Scientist: The target is the transcriptional coactivator p15 (PC4) C-terminal domain-containing protein from Crassostrea gigas.

Target sequence: MSTTQCSLELGNERYIQACTLDNGERRVDIREWKSSENRQFPTKKGISLNLQLFKTLTLSIDLIDTALTKKEDLNYHIGANIFLTIKGDSPCVNIRKYWKPENEENLVPTKKGICLRPLEYLNLKLHLSSIEKAVPELETIEPCFLQDNQLGMLRFAMCNPLEYQNW

Starting binder: GKSEELIKKYAKKLEKYIQILAIVLSELERASKEGDEESIRELIRLARFIIVIIEKIIVAIIYDAKRSQ

Predicted complex (target, then binder):
Amino acid sequence: MSTTQCSLELGNERYIQACTLDNGERRVDIREWKSSENRQFPTKKGISLNLQLFKTLTLSIDLIDTALTKKEDLNYHIGANIFLTIKGDSPCVNIRKYWKPENEENLVPTKKGICLRPLEYLNLKLHLSSIEKAVPELETIEPCFLQDNQLGMLRFAMCNPLEYQNW
Amino acid sequence: GKSEELIKKYAKKLEKYIQILAIVLSELERASKEGDEESIRELIRLARFIIVIIEKIIVAIIYDAKRSQ
């Protein structure tokens, strides 16, 4: 129920795609696919980002690169409880949605996500300009932290992860 | 350019949140001296939220600054 305007290979049957949903909403999808006799099918191993979320991911590239180069942990919220995570001794970049069980202090990962290996992440970076050409709207998208908000309104913005919202 | 205007917008937002953080920390000092535990907890929560926003703005500034060189 969507159309794909741009599909770029990350490697290992993983793709980054610029898509348009039936309602006209634009999305950027990062996902593992599976081949089955002349056809490819999407798997559940992936994540669909609206343009604001994808913009925030793009703005975070230098943060990711620094963590990878220095072999440091990364735990960075990009919106809607989607986190960029890196374990310092692992060269993989995880892009994943989390949720908070009502009676637990820690956020729990969902199945909505993908952990990018080093070459896959490099290819994602190399493809960003092609995605931006396919989705020119990205140039004018404002992340939540740049919106003209009162401080109180930021408590409810998607910039604020669940673990901070309960404080 | 467009990049310069965006960085100027980031800097203005950053300055605003730093000023708000300073006010929150001043109020936190007052609440601490008065032993107002409810206000202490609420002010700490607010300060941590402001710090998260400041971090996101700084990440965006670094991104755009590197592309300006």

Colleague: The structures and binding effects here are model predictions, so experiments might show something different.

Scientist: The first trial is E55D/I62M, made on the starting binder as our working design. In its second helix, E55 rests against target Y76, and I62 only grazes target D62. What happens?

Colleague: The pair is computed to be unfavorable and is dropped. The variant has no reliable docked position, so there are no new contacts to read. Aspartate may be too short to lie along the tyrosine ring, but the methionine could also be responsible.

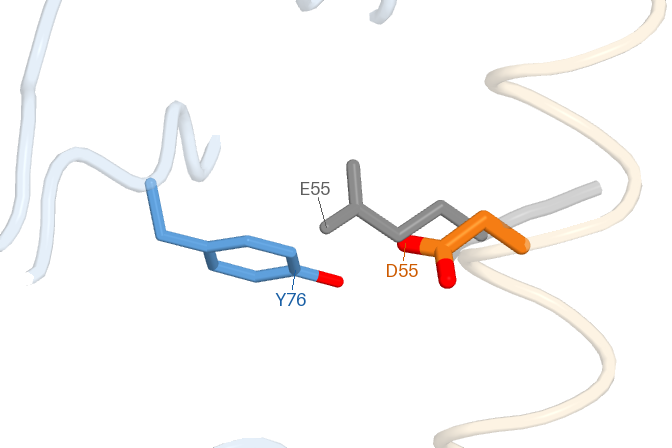
E55D beside target Y76, with the old side chain in gray, the new one in orange and target residues in blue. These views use one predicted model apiece and draw its polar contacts as dashes; some don't hold up in repeat predictions, and the text doesn't count them.

Scientist: What about E55R/K66E? Binder E55 is that same neighbor of target Y76, and binder K66 lies against target D62.

Colleague: Reversing both charges is computed to be strongly unfavorable, and the binder's placement is uncertain. Glutamate at 66 would face an acidic residue, so repulsion is plausible, though I can't separate that from the effect of E55R.

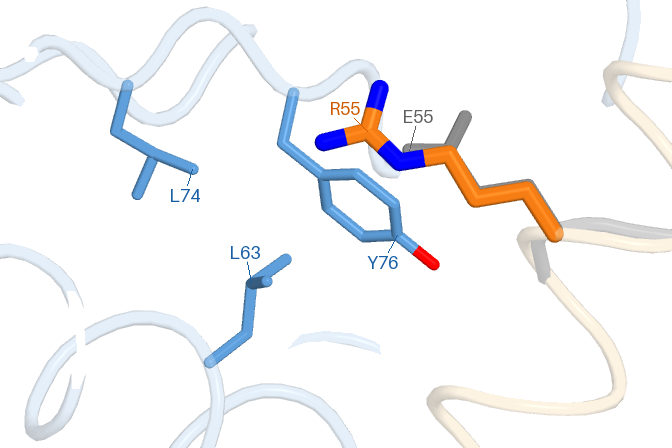
E55R near target L63, L74 and Y76, with the variant laid onto the earlier design's pose.

Scientist: Next is L6F/R48F/I50K/I62M. In the binder, L6 has no lasting target contact, I50 sits against target L151, R48 brushes target Y164 and W167, and I62 brushes target D62.

Colleague: This set is computed to be unfavorable, again without a dependable pose. Putting a charged lysine against a leucine could spoil hydrophobic packing, but any of the four edits might contribute.

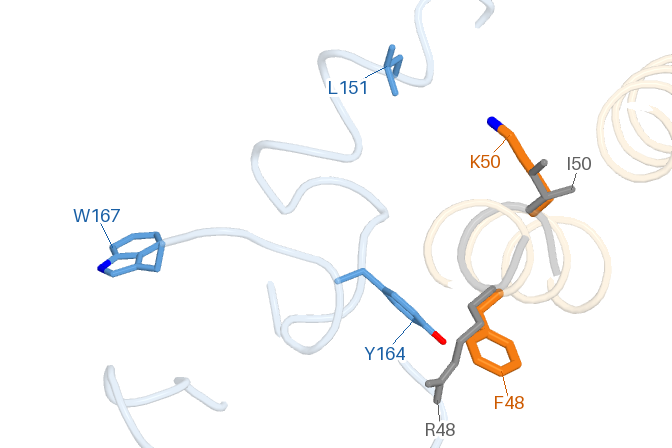
R48F and I50K with target L151, Y164 and W167.

Scientist: And K66R alone, where the binder's lysine leans on target D62?

Colleague: That is computed to be neutral, so the working design keeps lysine. Arginine touches D62 too, while binder F49 loses contact with target L154. With the charge and partner preserved, the two basic side chains seem interchangeable here.

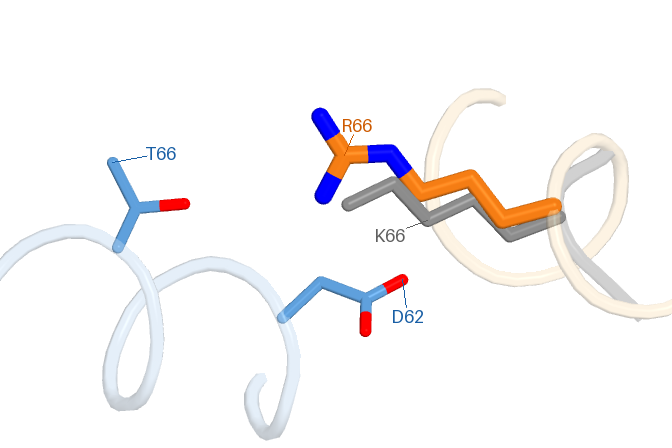
K66R next to target D62 and T66.

Scientist: Take K2Y/R48N/K56D/Y63F. Binder K2 forms a salt bridge with target E139, and R48 skims target Y164 and W167. Binder K56 hydrogen-bonds to the backbone of target H77 and lies on F145, while binder Y63 meets target T58 and L59.

Colleague: The combination is computed to be very unfavorable and yields no trustworthy pose. K56D is one suspect, since aspartate can't donate lysine's hydrogen bond or match its long aliphatic stem. It isn't tested alone, though.

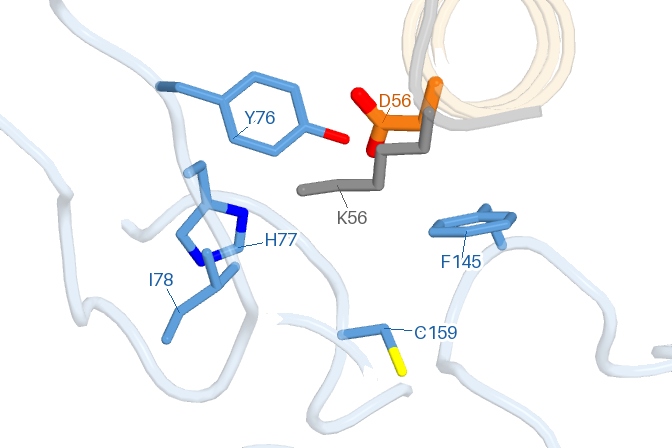
K56D among target Y76, H77, I78, F145 and C159.

Scientist: How does K2R/K13Y/F49H/I53R fare? In the binder's first helix, K2 pairs with target E139, and K13 touches target L146, the backbone of Q147 and, through a salt bridge, D148. In the second, F49 covers target L151, L154 and N160, and I53 touches target F145.

Colleague: The computed effect is about nil, and none of it is kept. Binder R2 has no stable partner, but Y13 lies on target L146 and hydrogen-bonds to its backbone and to D148. Binder H49 hydrogen-bonds to target N160, and R53 rests on target F145 and Q150. New polar contacts may offset the lost packing and charge pairing.

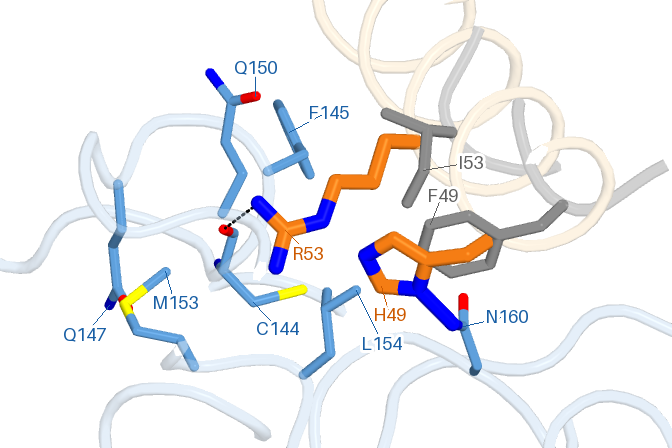
F49H and I53R with target C144, F145, Q147, Q150, M153, L154 and N160.

Scientist: Then comes L6E/Y10F/A60I/I62M. Binder Y10 sits on target L146 and A60 on target F145, while binder L6 and I62 make little or no target contact.

Colleague: Together they are computed to be highly unfavorable, with no convincing placement. Isoleucine might crowd position 60, or glutamate at 6 might disturb the binder's own packing, but there are no contacts to settle it.

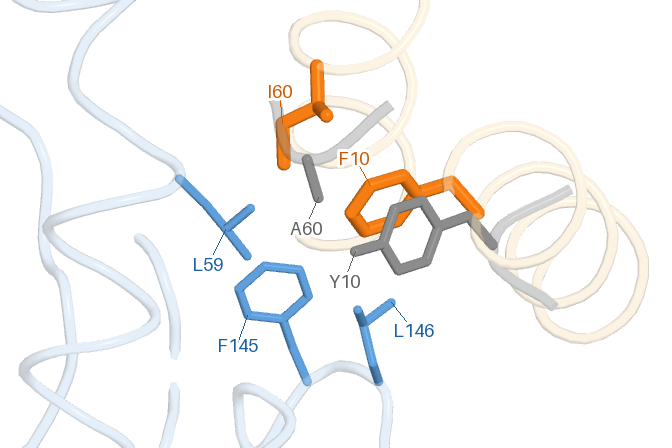
A60I and Y10F near target L59, F145 and L146.

Scientist: What of R45Y/L46T in the second helix? Binder R45 has no consistent partner, and L46 lies against target L151.

Colleague: This pair is computed to be favorable and enters the working design. Binder Y45 nestles against target L154, R155, L162 and E163, hydrogen-bonding to N160 and E163, while T46 just skims target L154. Elsewhere, binder Y17 reaches target L151, E42 forms a salt bridge with target R155, and R48 meets target L162. Tyrosine probably suits this mixed surface by offering both a ring and a hydroxyl, although the edits come together.

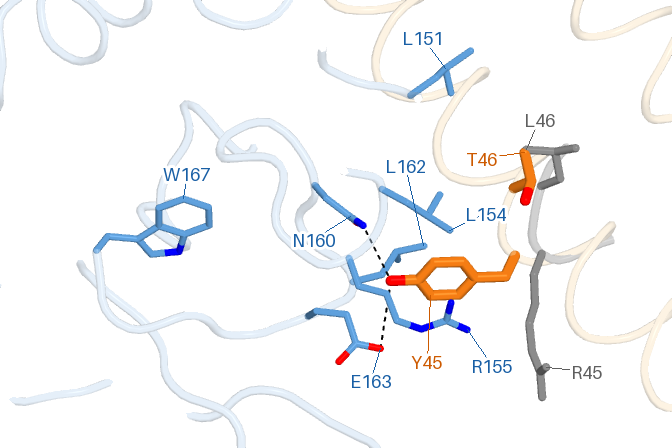
R45Y and L46T with target L151, L154, R155, N160, L162, E163 and W167.

Scientist: On that design, consider F49N. Binder F49 now spans target Q150, L151, L154, A157, C159 and N160.

Colleague: The edit is computed to be strongly unfavorable. Asparagine retains only L154 and N160, and binder Y17 and I20 come away from target L151. A small polar side chain probably leaves this largely hydrophobic patch poorly filled. Histidine, in the earlier neutral set, at least had a ring and other edits around it.

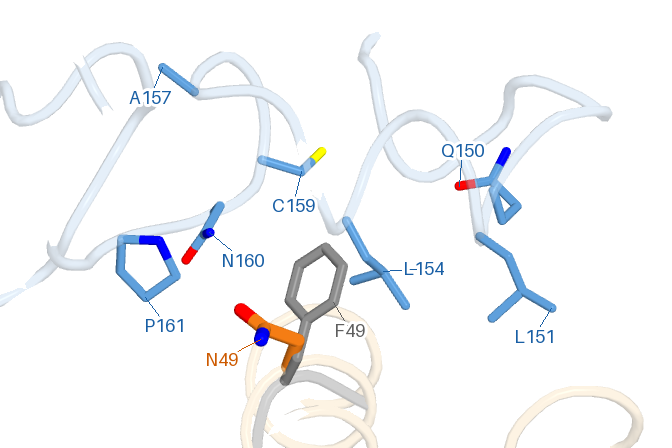
F49N with target Q150, L151, L154, A157, C159, N160 and P161.

Scientist: And Y45D? That replaces the binder tyrosine lying among target L154, R155, L162 and E163 and bonded to N160 and E163.

Colleague: It too is computed to be sharply unfavorable. Aspartate hardly reaches target R155, and the salt bridge from binder E42 to that arginine disappears, although binder T46 gains a hydrogen bond to it. This single edit supports the idea that tyrosine's bulk and hydroxyl matter more than an opposite charge near R155.

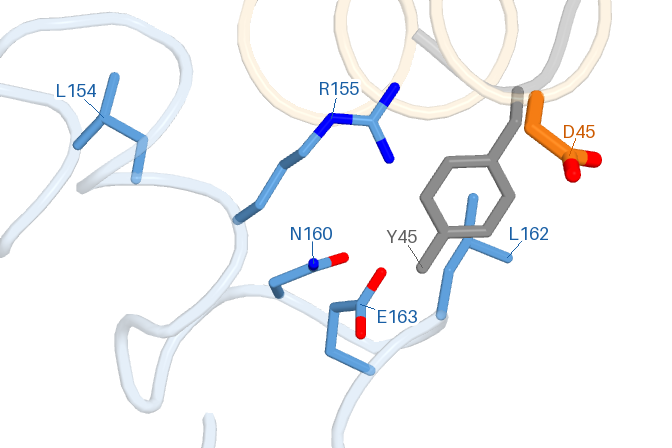
Y45D with target L154, R155, N160, L162 and E163.

Scientist: Now E42Q/R48Y/I50V/I53V. Binder E42 pairs with target R155, R48 rests on target L162, I50 on target L151, and I53 lightly touches target F145 and Q150.

Colleague: That set is computed to be very unfavorable, leaving the docking uncertain. It removes a charge pair and shortens two hydrophobic side chains, which could loosen the fit, but no one edit can be blamed.

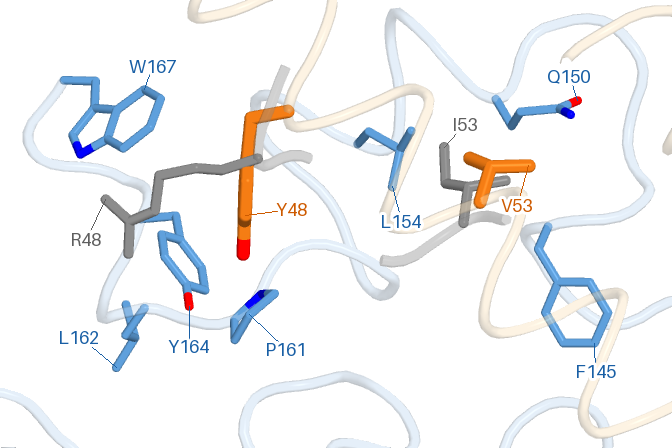
I53V and R48Y with target F145, Q150, L154, P161, L162, Y164 and W167.

Scientist: What does A60V do by itself? The binder's alanine touches target F145.

Colleague: Valine is computed to be favorable, so it joins the working design. It keeps F145 and adds target L59 and L146, while binder Y10 gains a hydrogen bond to target E142. The extra methyl groups apparently fill hydrophobic space that alanine leaves open. Isoleucine here was part of an unfavorable set, so whether anything larger fits is unresolved.

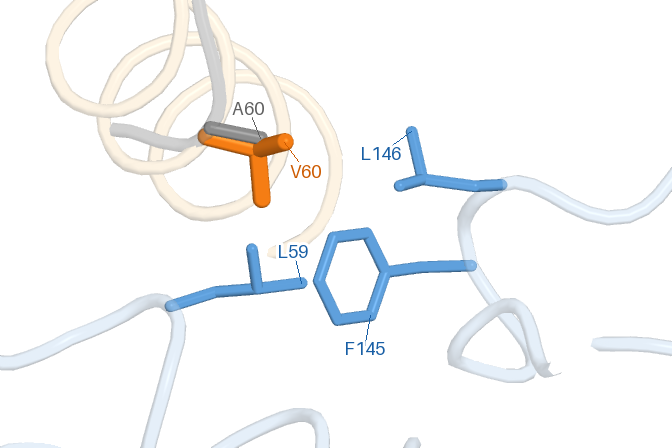
A60V among target L59, F145 and L146.

Scientist: Next, Y45W/T46I/R48M/F49Y. Binder Y45 lies on target R155 and L162 and bonds to N160 and E163. Binder T46 grazes target L151, R48 touches target L162, and F49 contacts target L151, L154, R155 and N160.

Colleague: These are computed to be heavily unfavorable. Binder W45 only brushes target L162, I46 and M48 hold no lasting contact, and Y49 keeps just target L154. Tryptophan lacks tyrosine's hydroxyl, and the larger rings may not fit together, so being aromatic seems insufficient here.

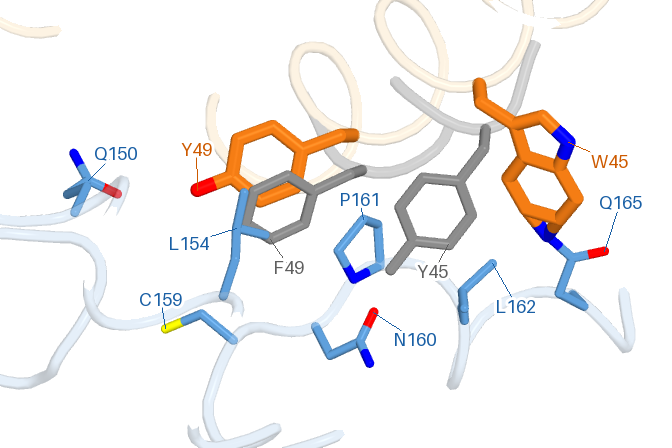
F49Y and Y45W with target Q150, L154, C159, N160, P161, L162 and Q165.

Scientist: How about I20Q/F49L/I53F/D64F? Binder I20 skims target L151, F49 contacts target L151, L154, R155 and N160, I53 skims target F145, and D64 has no regular partner.

Colleague: The four are computed to be favorable and are carried forward. Binder F53 lies against target F145, L154 and C159, while L49 settles on target N160 and L162. Binder F64 meets target L59, and Q20 still only grazes target L151. Binder Y17 also gains a hydrogen bond to the backbone of target F145, and I57 packs against that residue. The ring at 53 may take over some of the work of the ring at 49, with leucine staying hydrophobic where asparagine did not, but the credit belongs to the group.

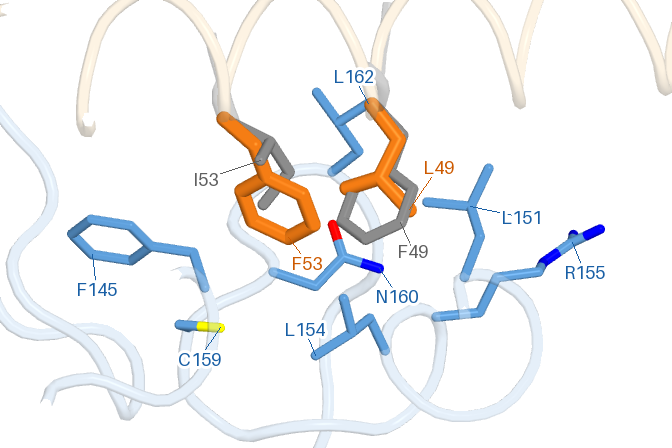
F49L and I53F with target F145, L151, L154, R155, C159, N160 and L162.

Scientist: What about K9E, in the first helix? Binder K9 forms a salt bridge with target E142.

Colleague: It is computed to make little difference, so lysine stays. Glutamate puts a like charge near E142, and binder K13 shifts its backbone hydrogen bond from target Q147 to L146. The contacts don't explain the tolerance, though water may screen the charges.

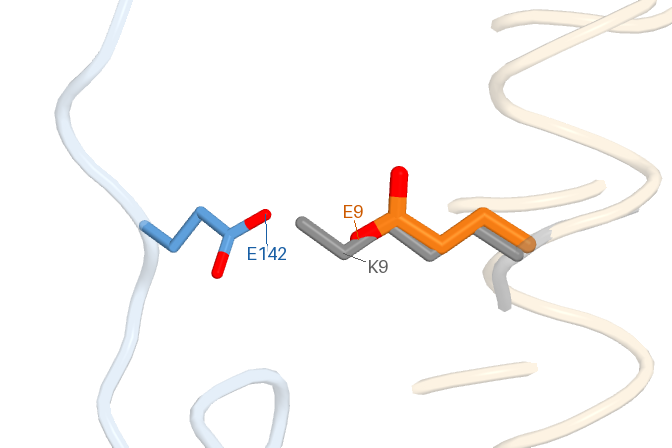
K9E beside target E142.

Scientist: And R67Q, near the binder's C-terminus, where the arginine forms a salt bridge with target D62?

Colleague: This is computed to be essentially neutral and isn't adopted. Glutamine has no stable target contact, but binder K66 now pairs with D62, which may compensate.

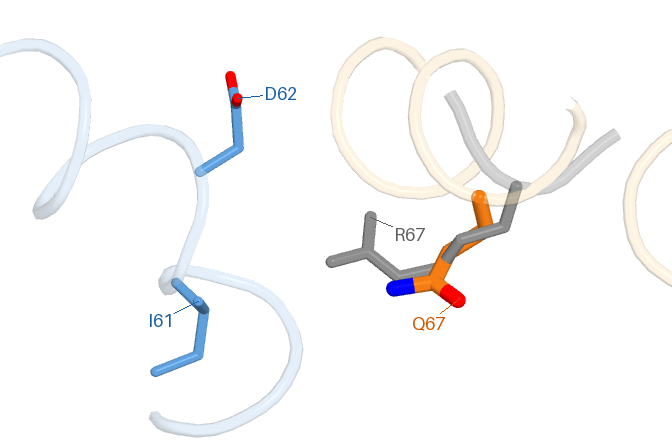
R67Q near target I61 and D62.

Scientist: Which design comes out best overall?

Colleague: The working design carrying I20Q/R45Y/L46T/F49L/I53F/A60V/D64F. It is computed to be far more favorable than the start, with a confidently predicted interface.

Final binder: GKSEELIKKYAKKLEKYIQQLAIVLSELERASKEGDEESIRELIYTARLIIVFIEKIIVVIIYFAKRSQ

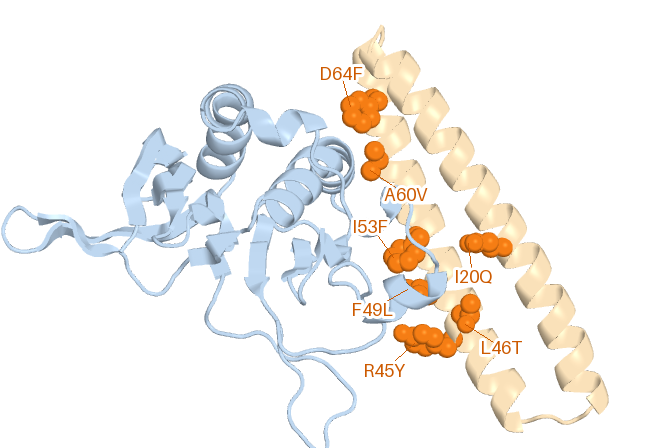
The whole final complex, with the target in pale blue, the binder in pale orange and side chains that differ from the start as orange spheres.

Scientist: So what does this target want from a binder?

Colleague: The predictions favor hydrophobic coverage of target L59, F145, L146, L151 and L154, mainly from the binder's second helix. Valine at binder 60 has direct support. Leucine at 49 and phenylalanines at 53 and 64 are supported as part of a group. At 45 they favor tyrosine, which can lie on target R155 and L162 while hydrogen-bonding to N160 and E163.

The best design also keeps binder I50 on target L151, K56 at the backbone of target H77, and E42 paired with target R155, though none is tested alone. The salt bridges from binder 9 and 67 each appear dispensable, and 66 accepts lysine or arginine.

The clearest things to avoid are aspartate at 45 and asparagine at 49, small polar residues that give up broad packing. More tentatively, the predictions disfavor enlarging the rings at 45 and 49 together, and placing acids at binder 56 or 66.